Biochemist: A tyrosine on a helix, with aspartates close by, is the landmark of this site. The target is a HalOD1 output domain-containing protein from an unclassified Haladaptatus, possibly just one domain of it.

Target sequence: MDDTNTQTPPIDPPRTTRSPHTPMSELVIQAVADAEECDPLMIAPPLYDVIDPDALDAIYARASPRIEFDYADYHIEITPARRVTLQTQ

Starting nanobody: EVQLQASGGGLVQAGGSLRLSCAASGSDFKVIYMAWYRQSPGKERELVAKSMFSMTYYADSVKGRFTISNDAAKNTVDLQMNSLKPEDTAVYYCNAYVRRRGSSALDNYDVWGQGTQVTVSS

Predicted starting complex, target first:
Amino acid sequence: MDDTNTQTPPIDPPRTTRSPHTPMSELVIQAVADAEECDPLMIAPPLYDVIDPDALDAIYARASPRIEFDYADYHIEITPARRVTLQTQ
Amino acid sequence: EVQLQASGGGLVQAGGSLRLSCAASGSDFKVIYMAWYRQSPGKERELVAKSMFSMTYYADSVKGRFTISNDAAKNTVDLQMNSLKPEDTAVYYCNAYVRRRGSSALDNYDVWGQGTQVTVSS
Repeated sequence: MDDTNTQTPPIDPPRTTRSPHTPMSELVIQAVADAEECDPLMIAPPLYDVIDPDALDAIYARASPRIEFDYADYHIEITPARRVTLQTQ
Repeated sequence: EVQLQASGGGLVQAGGSLRLSCAASGSDFKVIYMAWYRQSPGKERELVAKSMFSMTYYADSVKGRFTISNDAAKNTVDLQMNSLKPEDTAVYYCNAYVRRRGSSALDNYDVWGQGTQVTVSS
């Protein structure tokens, strides 16, 4: 593994979750919560107002596309490696 | 139309326990998350606990004493309230954030239960 930005303990919501069965929508929520330094359930607006999380999860159940969208003042990218990255706007 | 039915309130002595239950019913909806709020006389309604997937949130005033749990198959949420204090006295409201089935992400809305009284005596 040659990622120089290797995730270290404690648990981060990175491209590499410790549970590969975690829904993609939950990974996005966790990533934004970490960037906002707030509780995942207190992010405003909720992810569910921006994108259908069941549809997002269903896509990644059977495929690994690259998807991009805007949420909570971030540009979100989900890579084929299931990594969630955020860029501020 | 989605409706919420809450139950389990009542009168209990300080240090006691109560369990609240709430069920969402209706047709063609999906529950996104469920929560419990409470409101004491003369105060604003406040969030007590929220549950979505495996994630939970608790207000600082109830952490360690209250436990929220959900059953997505039944569209229910419970609130186990232990070590109750007189300041927990309030009307407790169940809340669900729901989406119409088959709708885009923009068709989400809050549903509220009618509330159940919890009274904790000294």

Structural biologist: Every structure and binding outcome here is a computed prediction, and none comes from an assay. Numbering runs sequentially along each chain, without an antibody scheme. That tyrosine is the target's Tyr48, followed by Asp49, Asp52 and Asp54. The site also includes a loop from Asp39 to Met42 and a helix bearing Glu26, Ile29 and Gln30. Each swap is in the nanobody, and each variant is compared with the baseline, the best design so far.

Biochemist: Does p.Ser51Thr, in CDR2, give better predicted affinity than the baseline?

Structural biologist: No, about equal. Serine only grazes the target's Leu41, and so does threonine, so the extra methyl seems to have little to do. We keep serine.

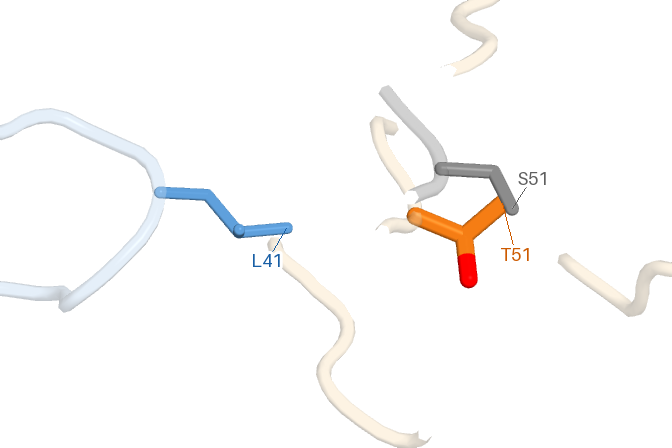
The p.Ser51Thr swap beside target Leu41, with the old side chain gray, the new one orange and target residues blue. Here and below, any dashes link polar atoms that lie close in one sampled model; the text goes by what most predictions agree on, which may be fewer bonds.

Biochemist: What happens to binding with p.Tyr57Leu, also in CDR2?

Structural biologist: It is predicted to weaken. Tyrosine lies against the target's Asp39, Leu41 and Met42, whereas the leucine variant cannot be placed reliably. Presumably a broad ring covers that loop better than a shorter, branched chain. Tyrosine stays.

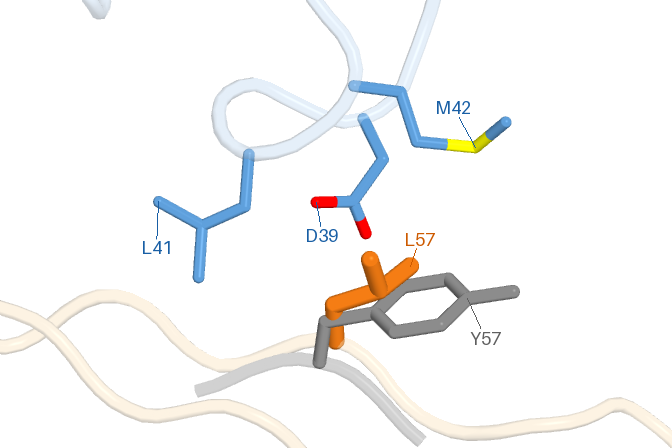
The p.Tyr57Leu swap with target Asp39, Leu41 and Met42.

Biochemist: Is p.Tyr97Glu, in CDR3, predicted to be an improvement?

Structural biologist: No, a large step backward. Tyrosine hydrogen-bonds to the target's Asp49, and with glutamate no dependable binding arrangement emerges. The likely trouble is that a hydrogen-bond donor gives way to a negative charge near another negative charge.

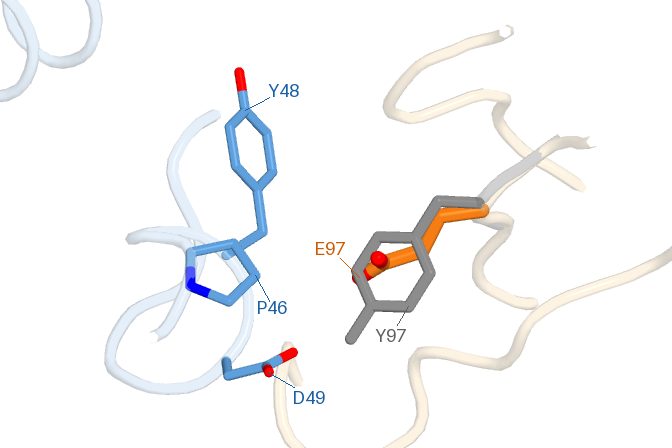
The p.Tyr97Glu variant laid onto the earlier design's pose, with target Pro46, Tyr48 and Asp49.

Biochemist: Do p.Ile32Met in CDR1 and p.Ala105Arg in CDR3 together raise affinity?

Structural biologist: No, predicted affinity is poorer. In the baseline, Ile32 rests on the target's Tyr48 and Ala105 on its Asp52. Arginine near an aspartate sounds attractive, but the variant's placement is too uncertain to show a salt bridge. Either swap could be responsible, and neither is kept.

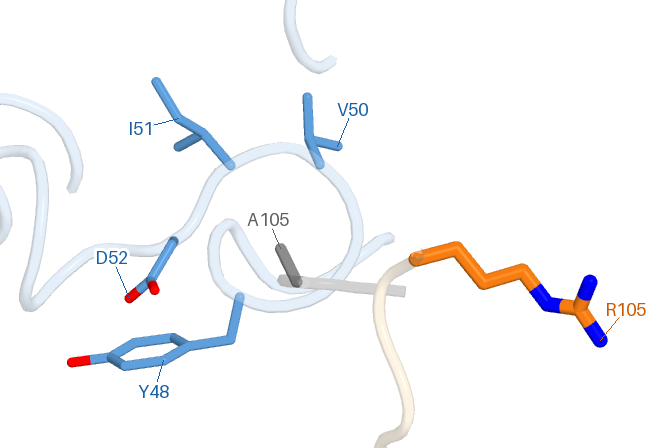
The p.Ala105Arg swap, with the variant laid onto the earlier design's pose, near target Tyr48, Val50, Ile51 and Asp52.

Biochemist: What does p.Asn108Ser, in CDR3, do to binding?

Structural biologist: Binding gets weaker in the prediction. Asparagine hydrogen-bonds to the target's Asp49 and to the backbone of its Tyr48. The serine variant has no trustworthy model, but a shorter side chain probably cannot span both partners. Asparagine remains.

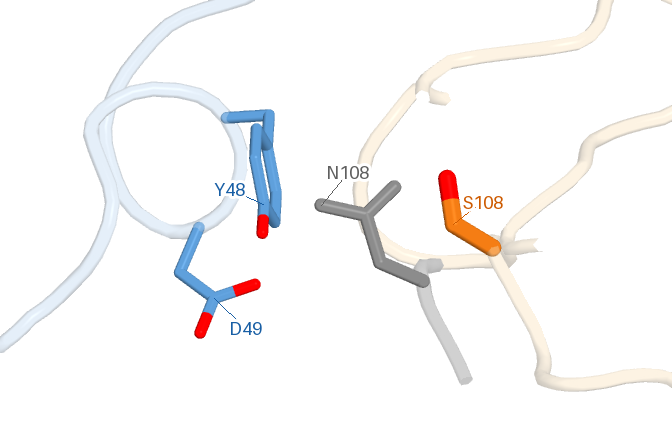
The p.Asn108Ser swap with target Tyr48 and Asp49.

Biochemist: Is p.Val31Ile in CDR1, combined with p.Met55Trp in CDR2, an advance on the baseline?

Structural biologist: No, they are predicted to be roughly equal. Neither residue at 31 keeps a steady hold on the target. Met55 sits against the target's Glu26, Ile29, Pro40 and Leu41; tryptophan keeps those and adds packing and a hydrogen bond with Gln30.

Elsewhere, the binder's Tyr33 and Tyr97 settle against target Tyr48, and Tyr97 against Asp49 too. But binder Ser54 loses its hydrogen bond to target Glu26, and Ala105 leaves target Asp52. Gains and losses may cancel, and the baseline stands.

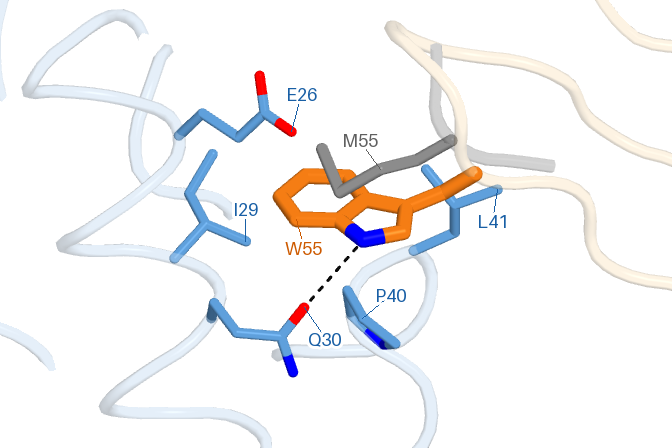
The p.Met55Trp swap with target Glu26, Ile29, Gln30, Pro40 and Leu41.

Biochemist: Does p.Ser51Pro bring better affinity?

Structural biologist: No, far poorer predicted affinity, with no reliable docking. Serine's light touch on target Leu41 hardly explains that. Proline restricts the backbone and lacks an amide hydrogen, so it may distort CDR2 and misplace the neighboring residues.

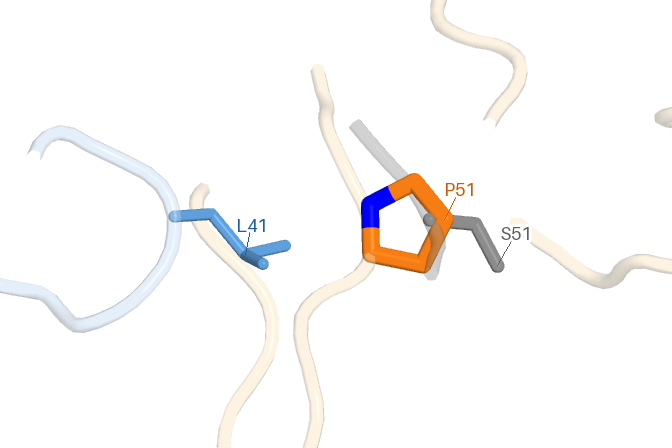
The p.Ser51Pro variant laid onto the earlier design's pose, with target Leu41.

Biochemist: What happens if we go with p.Met55Asn?

Structural biologist: Predicted binding falls sharply, and the complex becomes uncertain. Methionine reaches the target's Ile29, Pro40 and Leu41, a nonpolar patch next to Glu26. Short, polar asparagine would probably cover it poorly while giving up favorable interactions with water.

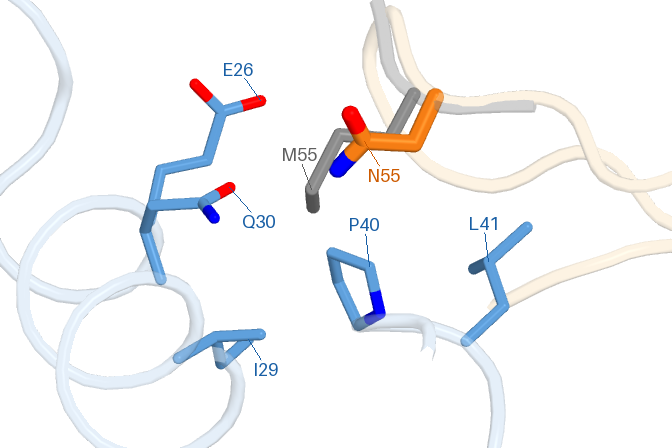
The p.Met55Asn swap with target Glu26, Ile29, Gln30, Pro40 and Leu41.

Biochemist: Is p.Ser51Val expected to beat the baseline?

Structural biologist: No, it comes out roughly level. Valine brushes target Leu41 as serine does, while the binder's Ala105 slips off target Asp52. Position 51 apparently accepts small side chains, polar or not, provided the backbone is left alone. Serine stays.

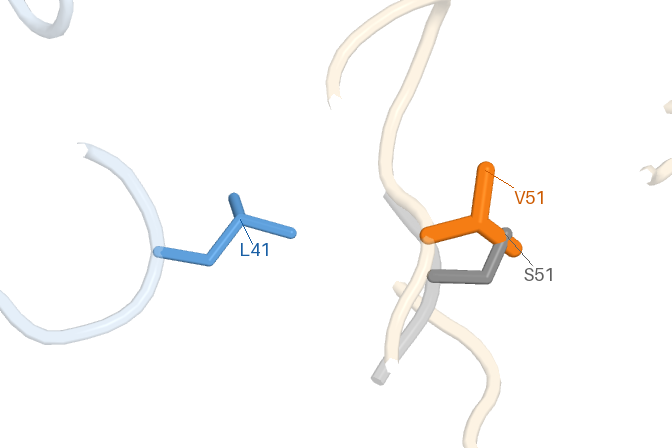
The p.Ser51Val swap beside target Leu41.

Biochemist: Does p.Tyr97Phe give the nanobody higher affinity?

Structural biologist: No, lower predicted affinity, and its position on the target is unresolved. Phenylalanine keeps the ring but lacks the hydroxyl that bonds to the target's Asp49. Since the loss is smaller than with glutamate, I infer that the hydroxyl matters, and that losing the ring or adding a negative charge costs more still.

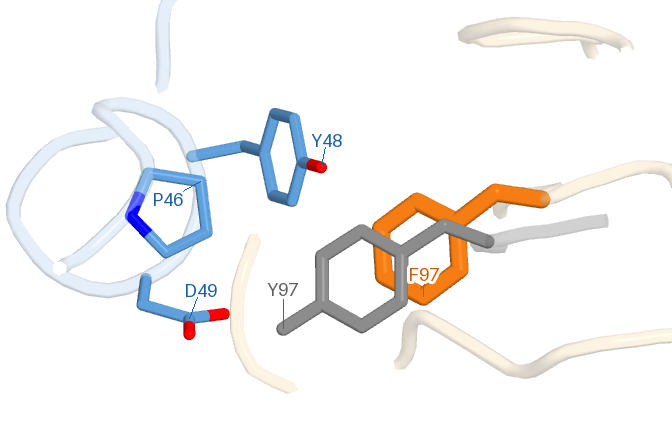
The p.Tyr97Phe swap with target Pro46, Tyr48 and Asp49.

Biochemist: And what becomes of binding with p.Met55Phe?

Structural biologist: It is predicted to improve, making this the new baseline. Phenylalanine keeps methionine's contacts with the target's Glu26, Ile29, Pro40 and Leu41, and extends to Gln30. The binder's Tyr33 and Tyr97 now lean on target Tyr48, and its Phe53 on target Pro23. Against that, framework Leu47 leaves target Met42, and binder Lys50 loses its hydrogen bond to the backbone of target Leu41.

A rigid, nonpolar ring seems to suit this patch. The bulkier tryptophan may fit less neatly, though that comparison is clouded by its companion swap.

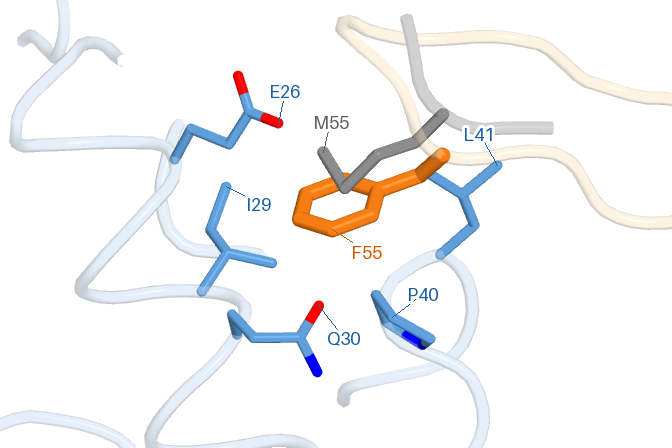
The p.Met55Phe swap with target Glu26, Ile29, Gln30, Pro40 and Leu41.

Biochemist: Are p.Tyr33Trp in CDR1 and p.Phe53Gly in CDR2 jointly an improvement on that baseline?

Structural biologist: Yes, a predicted improvement, and both are carried forward. Position 33 trades the target's Tyr48 for its Pro46, and tryptophan rings often stack well on proline. Phe53 presses on the target's Pro23 and Glu26, whereas glycine merely skims Glu26.

Binder Lys50 regains its bond to the backbone of target Leu41, and binder Ser54 adds a backbone hydrogen bond with target Glu26, although Tyr97 comes off target Tyr48. Glycine may let CDR2 settle closer, but the credit cannot be divided between the swaps.

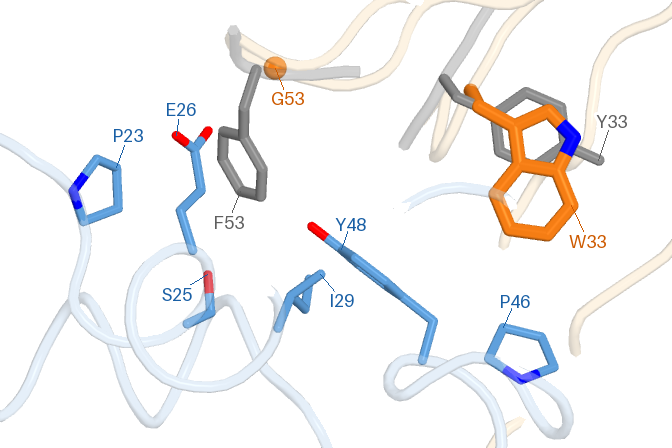
The p.Phe53Gly and p.Tyr33Trp swaps with target Pro23, Ser25, Glu26, Ile29, Pro46 and Tyr48.

Biochemist: Does p.Phe55Arg, paired with p.Arg99Tyr in CDR3, increase affinity?

Structural biologist: No, predicted affinity is much poorer, and no convincing complex forms in the model. Baseline Arg99 makes a salt bridge with the target's Asp52 and a hydrogen bond to its Tyr48 backbone. Tyrosine cannot supply that charge, while arginine at 55 brings charge to the largely nonpolar patch that phenylalanine covers. Either could do the damage, and both are dropped.

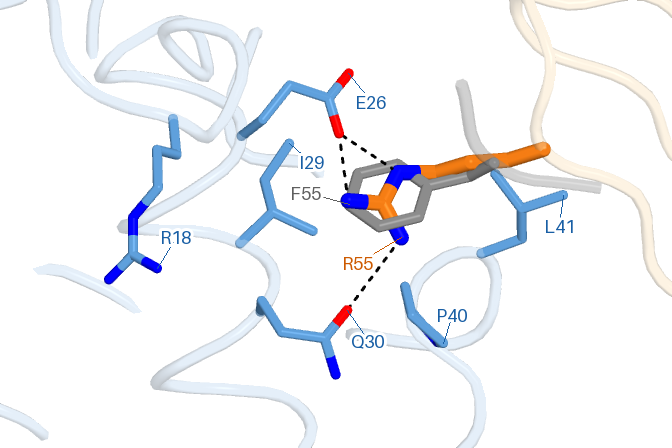
The p.Phe55Arg swap with target Arg18, Glu26, Ile29, Gln30, Pro40 and Leu41.

Biochemist: How does binding respond to p.Gly53Asp?

Structural biologist: It gets far weaker in the prediction. Glycine lies at the edge of the target's Glu26; with aspartate the nanobody binds in a different arrangement, and position 53 has no lasting target contact. Repulsion from Glu26 is plausible, since uncharged phenylalanine is accommodated here in earlier designs. Glycine stays.

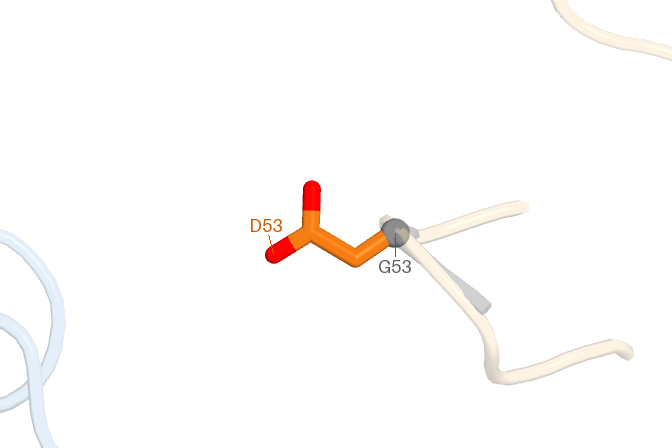
The p.Gly53Asp swap, with the old binder laid onto the new pose and no target residue near enough to draw.

Biochemist: Is p.Ser54Leu, in CDR2, predicted to be a step forward?

Structural biologist: No, a long step back. The binder's Ser54 hydrogen-bonds to the target's Glu26 through both side chain and backbone. Leucine loses those bonds and scarcely reaches Glu26, and binder Leu106 also parts from target Val50. A small hydroxyl seems a much better match for that carboxylate.

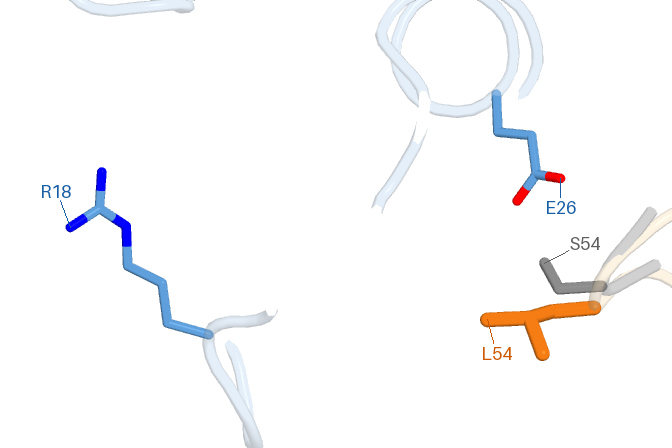
The p.Ser54Leu swap with target Arg18 and Glu26.

Biochemist: Do p.Ser54Gln and p.Phe55Met together give better affinity?

Structural biologist: No, far poorer predicted affinity. Glutamine can donate hydrogen bonds, yet it makes only glancing contact with target Glu26, perhaps because it is too long. Methionine holds the target's Glu26, Ile29 and Leu41 but gives up Gln30 and Pro40. Binder Leu47 returns to target Met42, while binder Lys30 leaves target Asp54. Both swaps shed contacts, so neither takes the blame alone.

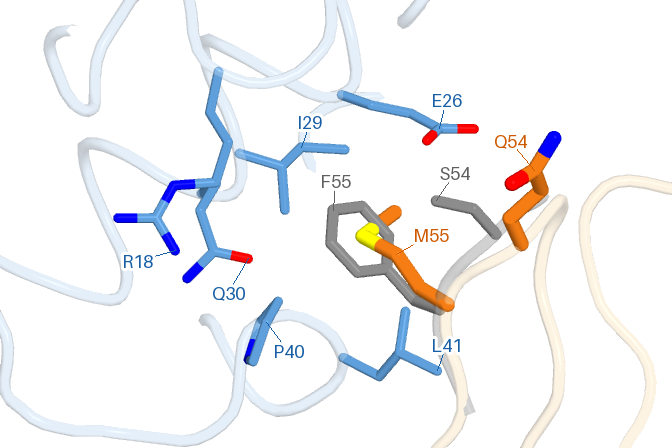
The p.Phe55Met and p.Ser54Gln swaps with target Arg18, Glu26, Ile29, Gln30, Pro40 and Leu41.

Biochemist: Which design is best overall?

Structural biologist: The one carrying p.Tyr33Trp, p.Phe53Gly and p.Met55Phe. It is predicted to bind far better than the starting nanobody, though its modelled interface is only moderately certain.

Final sequence: EVQLQASGGGLVQAGGSLRLSCAASGSDFKVIWMAWYRQSPGKERELVAKSMGSFTYYADSVKGRFTISNDAAKNTVDLQMNSLKPEDTAVYYCNAYVRRRGSSALDNYDVWGQGTQVTVSS

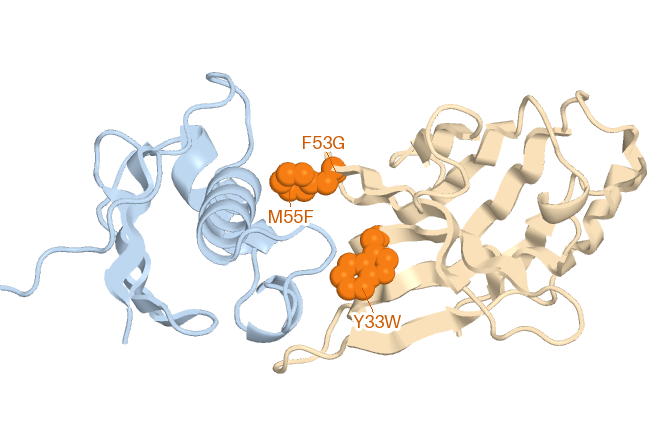
The whole final complex, with the target pale blue, the binder pale orange and side chains that differ from the start as orange spheres.

Biochemist: So what does this target want from a binder?

Structural biologist: The predictions favor aromatic cover for its nonpolar surfaces: Phe55 on the target's Ile29, Pro40 and Leu41, and Tyr57 along its Asp39 to Met42 loop. Trp33 on target Pro46 and Gly53 are favored as a pair.

They also favor well-placed donors and positive charges for its acids: the binder's Ser54 for Glu26, Tyr97 and Asn108 for Asp49, Arg99 for Asp52, and Lys30 for the target's Asp54. The binder's Ile32 and Met52 flank target Tyr48, its Lys50 holds the Leu41 backbone, and its Leu106 lies along the target from Asp49 to Asp52. Of these, Lys30, Lys50, Met52 and Leu106 are never swapped, so only their contacts speak for them.

In the binder, the predictions argue against acids at 53 or 97, proline at 51, a short polar residue at 55, longer side chains at 54, and trimming the ring at 57, the hydroxyl at 97 or the amide at 108.